# Nanobody design against a DUF3052 domain-containing protein from Janibacter

Target sequence: MTGESTEQGDDIARDAVAKLGFTKEQIVQEYGWDDDVDEALRLAIEDVVGDPIEDESYTGVVDAVILWWRDGDGDLTDALVDTLGTLAEGSSIVLLTPRPGQPEEVDPSEVDEAATTAGLHTSGNVMCSEHWVATRLAARKGVA

Starting nanobody (both chains numbered sequentially): EVQLVESGGGLVQAGGSLRLSCVASGITFDLEAMAWYRQPPGNERDWVATIVGPDIDYADSVKGRFTVSRDNAKNTLYLQMNSLEPEDTATYYCWDIEESIWGQGTLVTVSS

The predicted pose of the binder on its target:
Amino acid sequence: MTGESTEQGDDIARDAVAKLGFTKEQIVQEYGWDDDVDEALRLAIEDVVGDPIEDESYTGVVDAVILWWRDGDGDLTDALVDTLGTLAEGSSIVLLTPRPGQPEEVDPSEVDEAATTAGLHTSGNVMCSEHWVATRLAARKGVA
Amino acid sequence: EVQLVESGGGLVQAGGSLRLSCVASGITFDLEAMAWYRQPPGNERDWVATIVGPDIDYADSVKGRFTVSRDNAKNTLYLQMNSLEPEDTATYYCWDIEESIWGQGTLVTVSS
Repeated sequence: MTGESTEQGDDIARDAVAKLGFTKEQIVQEYGWDDDVDEALRLAIEDVVGDPIEDESYTGVVDAVILWWRDGDGDLTDALVDTLGTLAEGSSIVLLTPRPGQPEEVDPSEVDEAATTAGLHTSGNVMCSEHWVATRLAARKGVA
Repeated sequence: EVQLVESGGGLVQAGGSLRLSCVASGITFDLEAMAWYRQPPGNERDWVATIVGPDIDYADSVKGRFTVSRDNAKNTLYLQMNSLEPEDTATYYCWDIEESIWGQGTLVTVSS
């Protein structure tokens, strides 16, 4: 036994991190941080990857990007394109939007449209908390 | 793969009622996290209601008139719509949050 037991209170964040595909030693960059973000999720990601999440000023190559996005934050397509500059080829973006019914929710069809326009595709969603849903986005293999 | 098919839409007089169904089919059935949306003609799609586990939330415009329920034995999500108003006219869609899939929609028309 590792000397630790699973706590009910962390299970959602831990399960979300596993479903989103974060692994040890990844470099993760964050866009769109504000005081409404899911801190339990952020800490769970950092615990798995083993380093703090980098902010938007980071210029090195990253293995994953997380993007917090709310209705009213501007043009989602542009935001997604902006995240591609540091992302390693074949890696993914985790888009975090408010859960359906929250005041700043983003229509799921707008997520699909923005992703397609940015050259990405969606591969399902993960319920991260009472307030946030994560959408996994990945670059399409080649433009063809 | 989960597929969603809505039904139960139609023409109804103001003040009337309709019950919509959203039947899930495919390899995996899990109605744990579902939502109803609607798209009025010529307008953007609007959120109507969300059910996640035991928690149900409604848009202010439908609270007290609409009720969401699910029957996991039948893999079906329901939207009971009472006291319908002309502004409820829309194509109604169910959406599976985790699978990120939409149904094809069912049209509700409320005449004044």

All structures and binding effects described here were computed, and none was measured.

## CDR2 and CDR3 along the target's strands

The first step applied D57S, I97G, E98P and S100D to the starting template. Binder Ile97 lay against target Pro100, Met127 and Val133, Glu98 touched Met127, and both hydrogen-bonded through their backbones to Asn125. Binder Asp57 only grazed target Arg99, as Ser100 did Gly124 and Asn125. The variant ranked far lower and could not be placed with confidence. Glycine removes a nonpolar side chain and proline a backbone donor, so either might have undermined the strand contact.

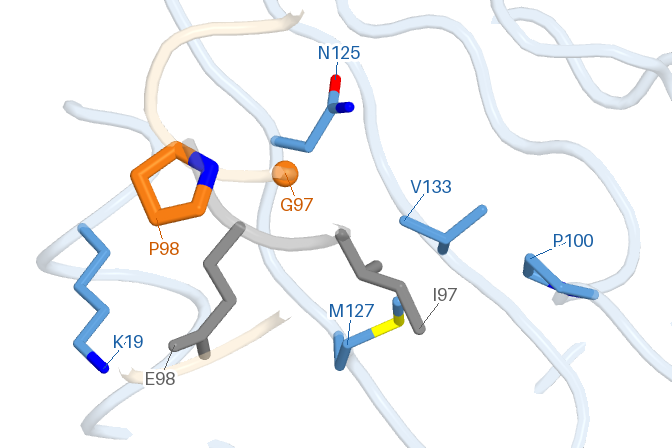
I97G and E98P near target Pro100, Asn125, Met127 and Val133, with old side chains gray, new ones orange and target residues blue. Each close-up shows one of several predicted models, with close polar atoms joined by dashes; only those that persist from model to model count as bonds in the text.

Step 2 tested V52Y, replacing a CDR2 valine that rested against target Arg99. Predicted binding was essentially unchanged, and the template stayed. Tyr52 reached target Met127 and hydrogen-bonded to its backbone, while binder Asp57 formed a salt bridge with Arg99. These additions may merely have offset the loss of the valine's contact.

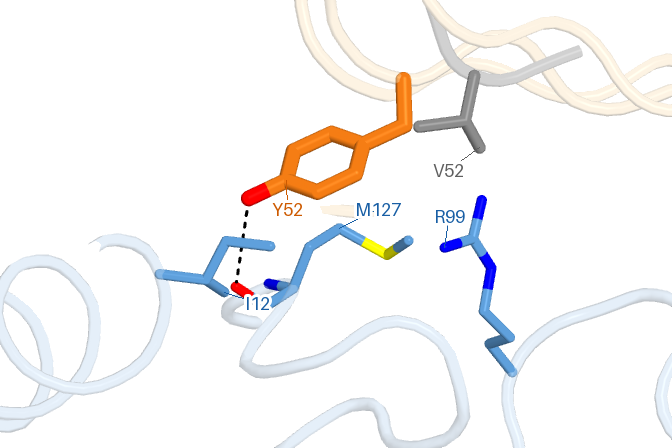
V52Y with target Ile12, Arg99 and Met127.

In step 3, S100Q lengthened the serine at the margin of target Gly124 and Asn125. The variant ranked higher and became the template. Gln100 lay against target Val126, binder Ala33 and Val52 met Cys128, and Asp57 paired with Arg99, although binder residues 97 and 98 lost their backbone bonds to Asn125. The longer side chain apparently favored a different fit along the strand.

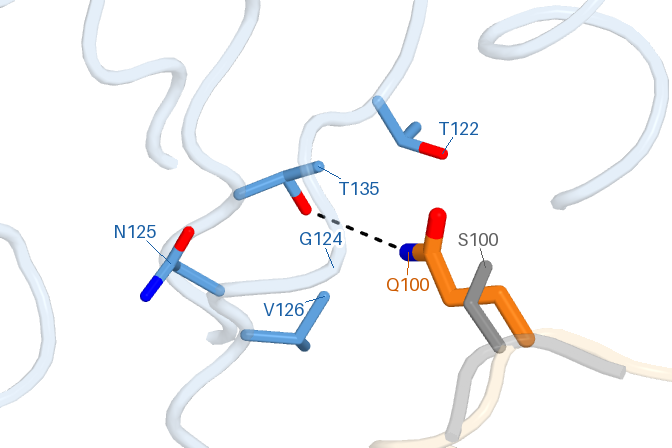
S100Q beside target Gly124, Asn125 and Val126.

Step 4 combined T50F, W95M, I97T and E98F. Binder Thr50 hydrogen-bonded to the backbone of target Pro100, Trp95 covered Pro108, and Ile97 touched Pro100, Cys128 and Val133. Binder Glu98 paired with target Lys19 and bonded to the Cys128 backbone. A large loss was predicted, with no reliable pose. So many contacting side chains had changed that no single cause could be assigned.

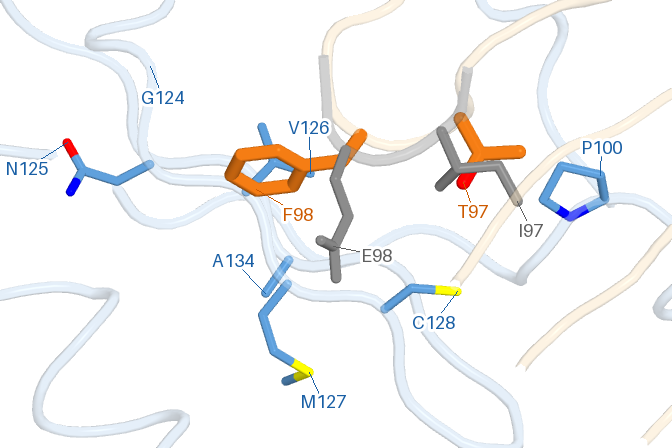
E98F and I97T laid onto the earlier design's pose, near target Pro100, Met127 and Cys128.

D57G and I97T followed in step 5, altering the binder's salt bridge to target Arg99 and its contact with Pro100, Cys128 and Val133. Predicted binding was reduced. Gly57 had no lasting partner, and Thr97 kept target Cys128 and Val133 but left Pro100, which binder Ala35 now touched. The missing charge pair or the smaller, more polar residue at 97 could have been responsible.

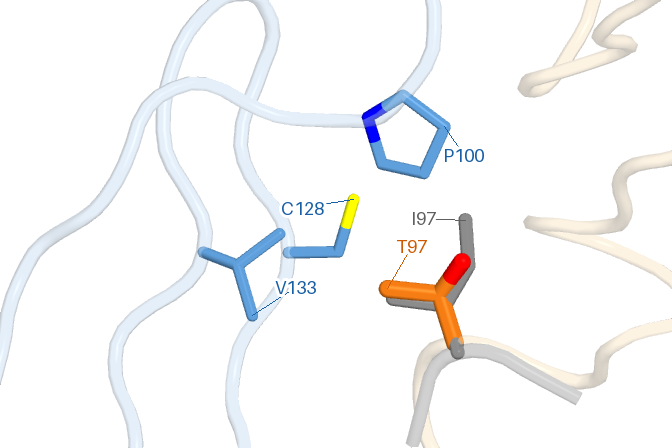
I97T with target Pro100, Cys128 and Val133.

Step 6 introduced A35D, V52I, I97L and E98D. Binder Ala35 skirted target Pro100, Val52 lay against Arg99 and Cys128, Ile97 covered the patch around Val133, and Glu98 reached Lys19. This design was expected to be a far weaker binder, and its placement was uncertain. A carboxylate beside the nonpolar proline was one possible liability, though it was never tested alone.

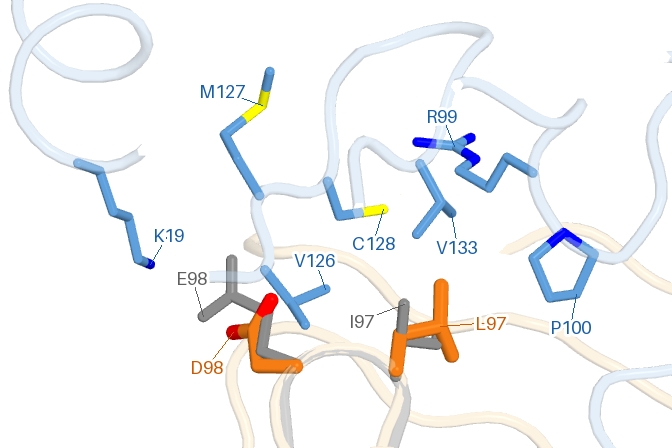
I97L and E98D laid onto the earlier design's pose, near target Lys19, Pro100, Cys128 and Val133.

In step 7, A35T, T50V, V52L and W95R changed the binder residues facing target Pro100 (Ala35 and Thr50), Arg99 and Cys128 (Val52), and Pro108 (Trp95). The variant ranked far lower, without a dependable model of the complex. Exchanging the indole over Pro108 for a charged group may have been costly, but the other replacements could equally have contributed.

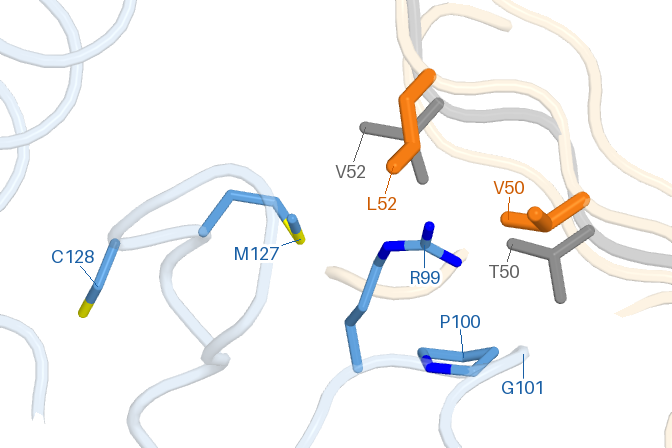
V52L and T50V near target Arg99, Pro100 and Cys128.

Step 8 brought together V52W, P54D, D57Y and Q100N. Binder Val52 touched target Arg99 and Cys128, Asp57 paired with Arg99, and Gln100 met Val126, while Pro54 had no regular partner. Predicted binding was improved, and all four replacements entered the template. In a shifted pose, Trp52 spanned target Ile12, Met127 and Ser129, Tyr57 lay along Arg99, and Asn100 hydrogen-bonded to Asp112; binder Asp54 stayed free. Binder Ile97 returned to target Asn125 and Met127, leaving Cys128 and Val133. Broader aromatic coverage plausibly helped, although no replacement was isolated.

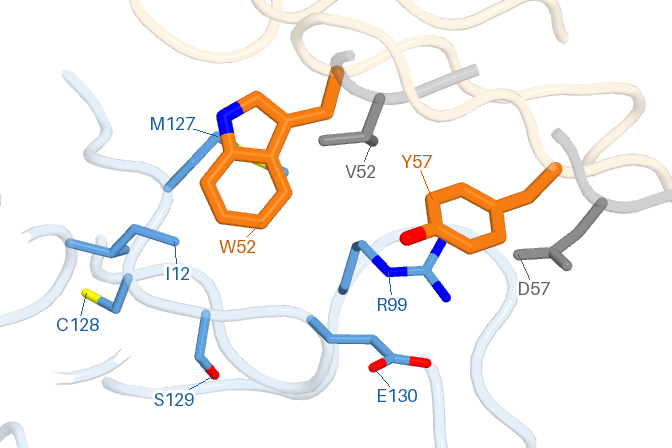
V52W and D57Y with target Ile12, Arg99, Met127 and Ser129.

## The surface around target Met127

Step 9 comprised E32D, W52V, D55K and E98S. Binder Glu32 and Asp55 had no stable contacts, whereas Trp52 covered target Ile12, Met127 and Ser129. Binder Glu98 paired with target Lys19 and both touched and hydrogen-bonded to Asn125 and Met127. The predicted loss was large, and no trustworthy pose emerged. Shrinking the two engaged side chains together was the likelier cause.

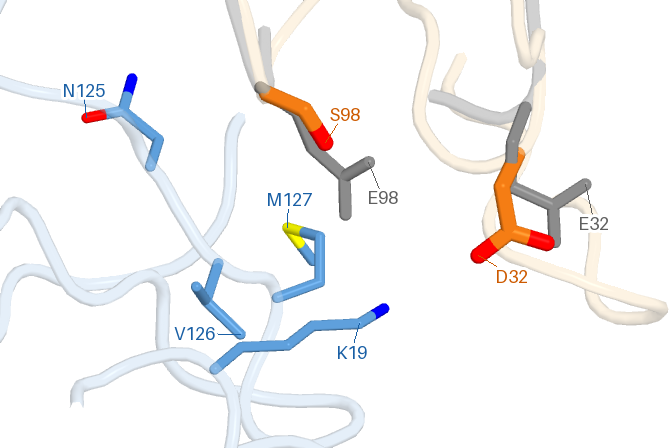
E98S and E32D, with target Lys19, Asn125 and Met127.

E98D alone, in step 10, shortened that same glutamate, which extended across target Asn125 and Met127 and reached Lys19. The design ranked lower. Asp98 retained only the backbone bond to target Asn125, and binder Ala33 lost Met127. Aspartate apparently kept the charge without the reach needed to use it.

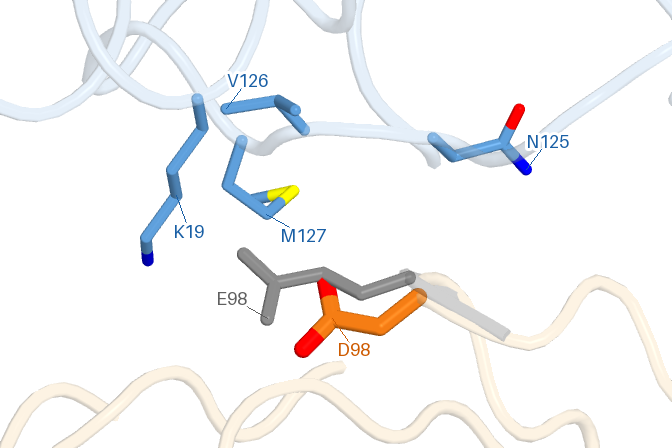
E98D with target Lys19, Asn125 and Met127.

Step 11 applied T50I, W52Y, Y57I and E98Y. These binder positions held, respectively, the backbone of target Pro100, the patch of Ile12, Met127 and Ser129, Arg99, and Lys19 with the Asn125 strand. Predicted binding was greatly reduced. The pose was too uncertain to reveal which replacement mattered.

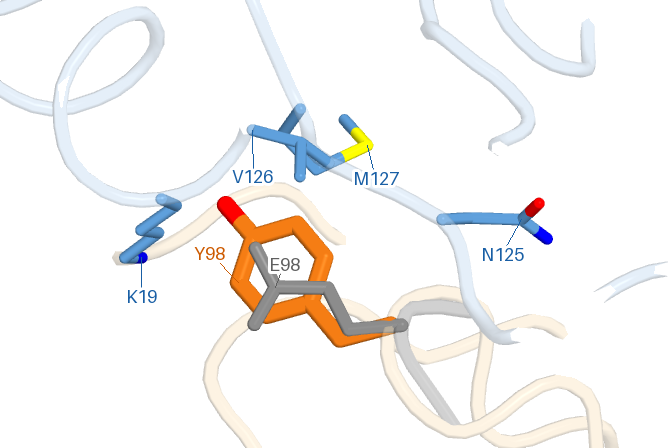
E98Y laid onto the earlier design's pose, near target Lys19, Asn125 and Met127.

In step 12, W52V, I56T, I97V and E98T altered binder Trp52, Ile97 and Glu98, all in contact with target Met127, together with the unengaged Ile56. The variant ranked far lower and lacked a convincing pose. Every side chain became smaller, which may have left too little surface against the methionine.

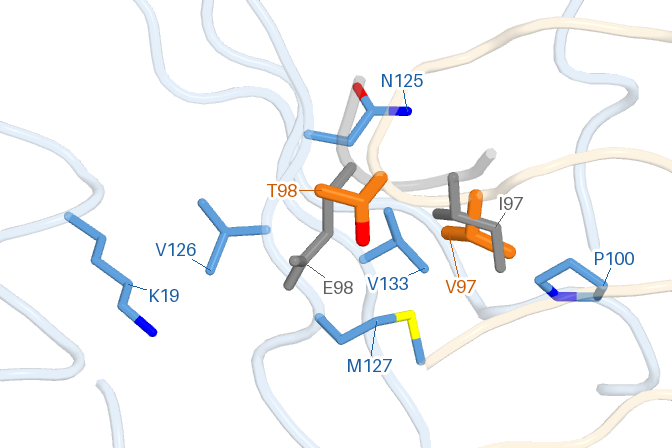
E98T and I97V near target Lys19, Asn125, Met127 and Val133.

Step 13 tested T50D, at the threonine that hydrogen-bonded to the backbone of target Pro100. A weaker binder was predicted. Asp50 formed a salt bridge with target Arg99 and touched Met127, but the pose moved. Binder Tyr37 traded its bond to target Glu105 for one to Arg99, Trp47 left Pro100, Ala33 left Met127, and Trp52 met Asp15 and Lys19. The new charge pair seemingly did not repay the disruption.

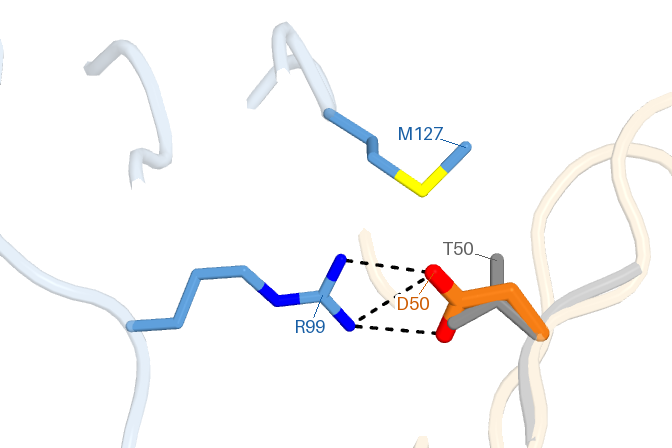
T50D with target Arg99 and Met127, the old binder laid onto the new pose.

I97N, in step 14, replaced the isoleucine that lay against target Met127 and bonded through its backbone to Asn125. The result was a large predicted loss. Asn97 preserved those contacts and binder Trp102 gained a hydrogen bond to target Ser109, but Tyr37 lost its bond to Glu105, and Glu98 lost Lys19 and its packing against Asn125. An amide probably suited this nonpolar surface poorly, since burying it sacrifices hydrogen bonds to water.

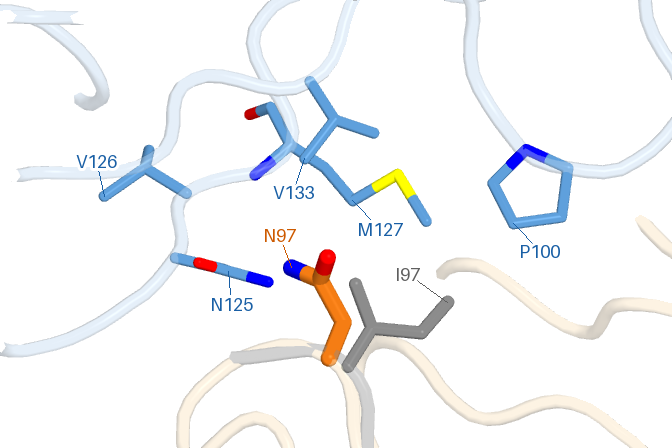
I97N with target Pro100, Asn125, Met127 and Val133.

## The CDR3 strand contact and the CDR2 rim

Step 15 combined W52F, Y57R, I97V and E98G. Binder Trp52, Ile97 and Glu98 surrounded target Met127, with Glu98 also reaching Lys19, and Tyr57 lay along Arg99. The design ranked lower. Phe52 kept only target Met127, Val97 preserved the isoleucine's contacts, and Gly98 retained just the backbone bond to Asn125. Binder Arg57 paired with target Glu130 but sat close to the like-charged Arg99, which binder Asp55 now engaged. Reduced coverage and repulsion may have outweighed the new salt bridges.

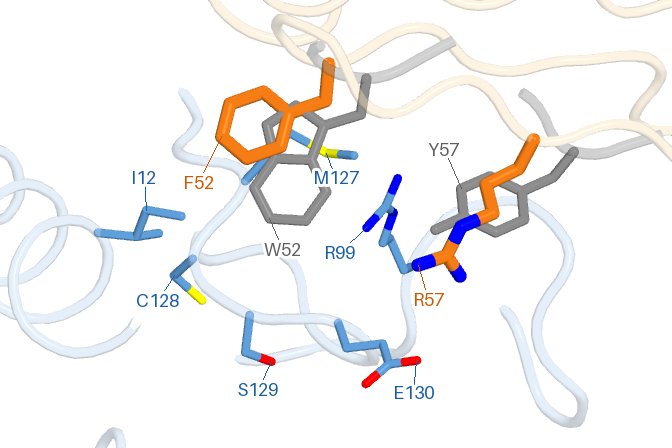
W52F and Y57R with target Ile12, Arg99, Met127 and Glu130.

Step 16 introduced L31D, T50L, I97L and E98T. Binder Leu31 had no persistent partner, Thr50 bonded to the backbone of target Pro100, Ile97 and Glu98 held Asn125 and Met127, and Glu98 also paired with Lys19. The variant was expected to be a stronger binder and became the template. Leu97 kept the backbone bond and spread across target Pro100, Asn125, Met127 and Val133. Thr98 retained only its backbone bond to Asn125, Leu50 lightly brushed Arg99, Pro100 and Met127, and Asp31 stayed free. Binder Tyr37 lost its bond to target Glu105. Fuller nonpolar packing at 97 was a plausible benefit, but I97L and E98T had each appeared in poorly ranked combinations, so context evidently mattered.

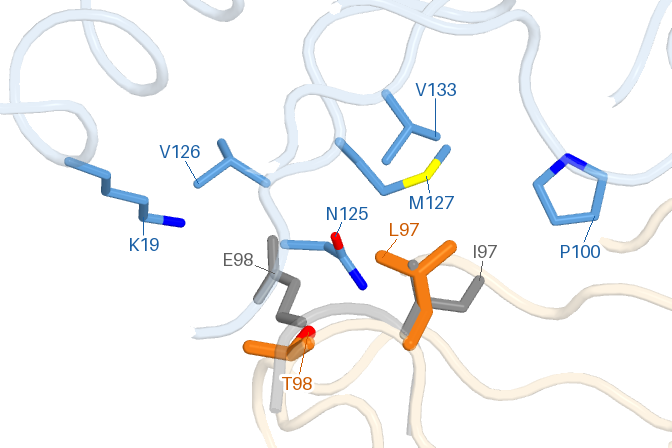
I97L and E98T with target Pro100, Asn125, Met127 and Val133.

In step 17, W52Y, Y57H, L97W and T98V were applied together. Binder Trp52 covered target Ile12, Met127 and Ser129, Tyr57 met Arg99, Leu97 filled the space around Val133, and Thr98 bonded to the Asn125 backbone. Predicted binding was sharply reduced, and the binder could not be positioned reliably. Tryptophan may have been too bulky at 97, although this was not separated from the other changes.

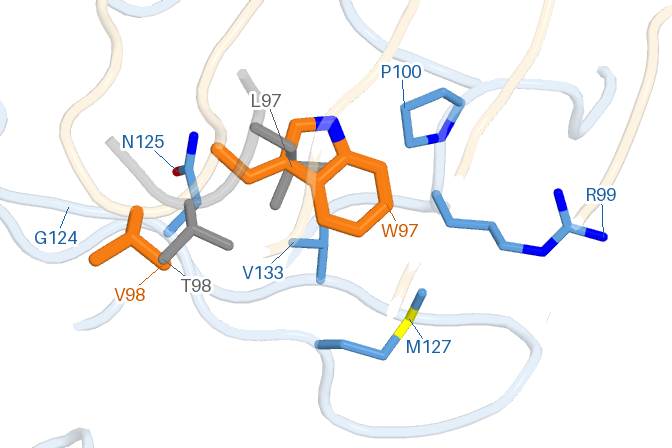
L97W and T98V near target Pro100, Asn125, Met127 and Val133.

Step 18 paired E32D with D55K, at binder positions that had no lasting target contact. A gain was predicted, and both replacements were kept. Asp32 remained free, while Lys55 lay against target Glu130 and formed a salt bridge with it. Binder Tyr57 also hydrogen-bonded to Glu130, and Tyr37 regained its bond to Glu105. Reversing the charge beside an acidic loop residue was the likely benefit. Both replacements had been present in step 9, which suggested that the loss there arose at positions 52 or 98, albeit on a different template.

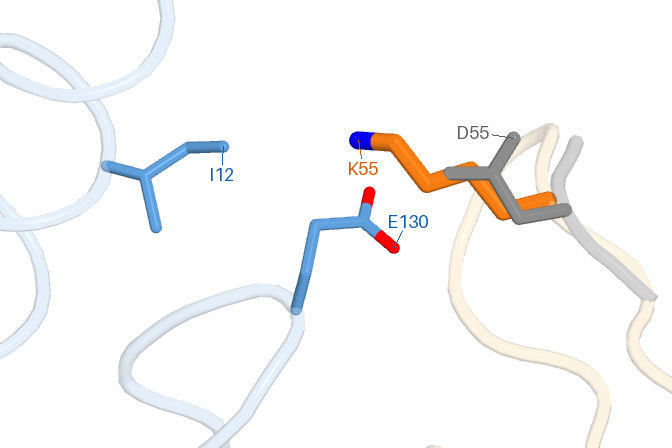
D55K with target Ile12 and Glu130.

## The interface as a whole

The design from step 18 was the best overall. It ranked far higher than the starting nanobody, and its interface was modelled with confidence.

Final sequence: EVQLVESGGGLVQAGGSLRLSCVASGITFDDDAMAWYRQPPGNERDWVALIWGDKIYYADSVKGRFTVSRDNAKNTLYLQMNSLEPEDTATYYCWDLTENIWGQGTLVTVSS

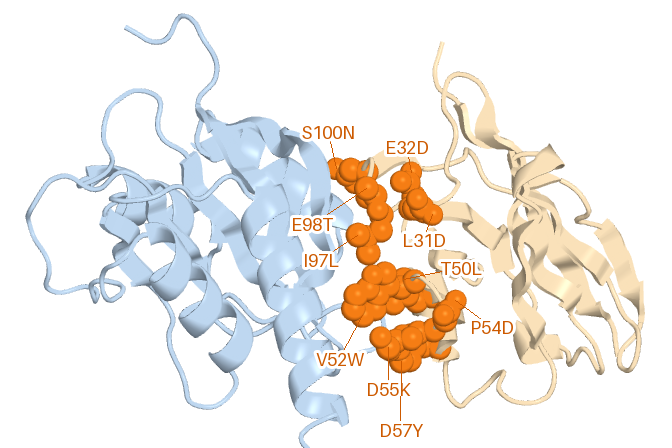
The whole final complex, with the target pale blue, the binder pale orange and side chains differing from the start as orange spheres.

The predictions favored nonpolar coverage of target Met127 and its surroundings. Binder Ala33 touched the methionine, Trp52 extended from it to Ile12 and Ser129, and a medium-sized aliphatic residue, Leu97, joined it to Pro100 and Val133. The backbones of binder residues 97 and 98 bonded to target Asn125, with the salt bridge to Lys19 proving dispensable in the leading combination. The unchanged framework supplied the rest of the base: binder Trp47 against target Pro100 and Gly101, Tyr37 against Glu105, Arg45 paired with Asp107, and Trp102, alongside Trp95 of CDR3, over Pro108.

At the rim, the predictions favored a positive side chain at binder position 55 facing target Glu130, a tyrosine at 57 between Arg99 and Glu130, and an amide at 100, where asparagine reached Asp112. Several of these choices arrived in groups, so their individual contributions remained inferences. The clearest replacements to avoid, each tested alone, were polar asparagine at binder position 97 and aspartate at 50 or 98. Shrinking several side chains around target Met127 at once was also disfavored, and a new salt bridge brought no predicted gain when established contacts were lost with it.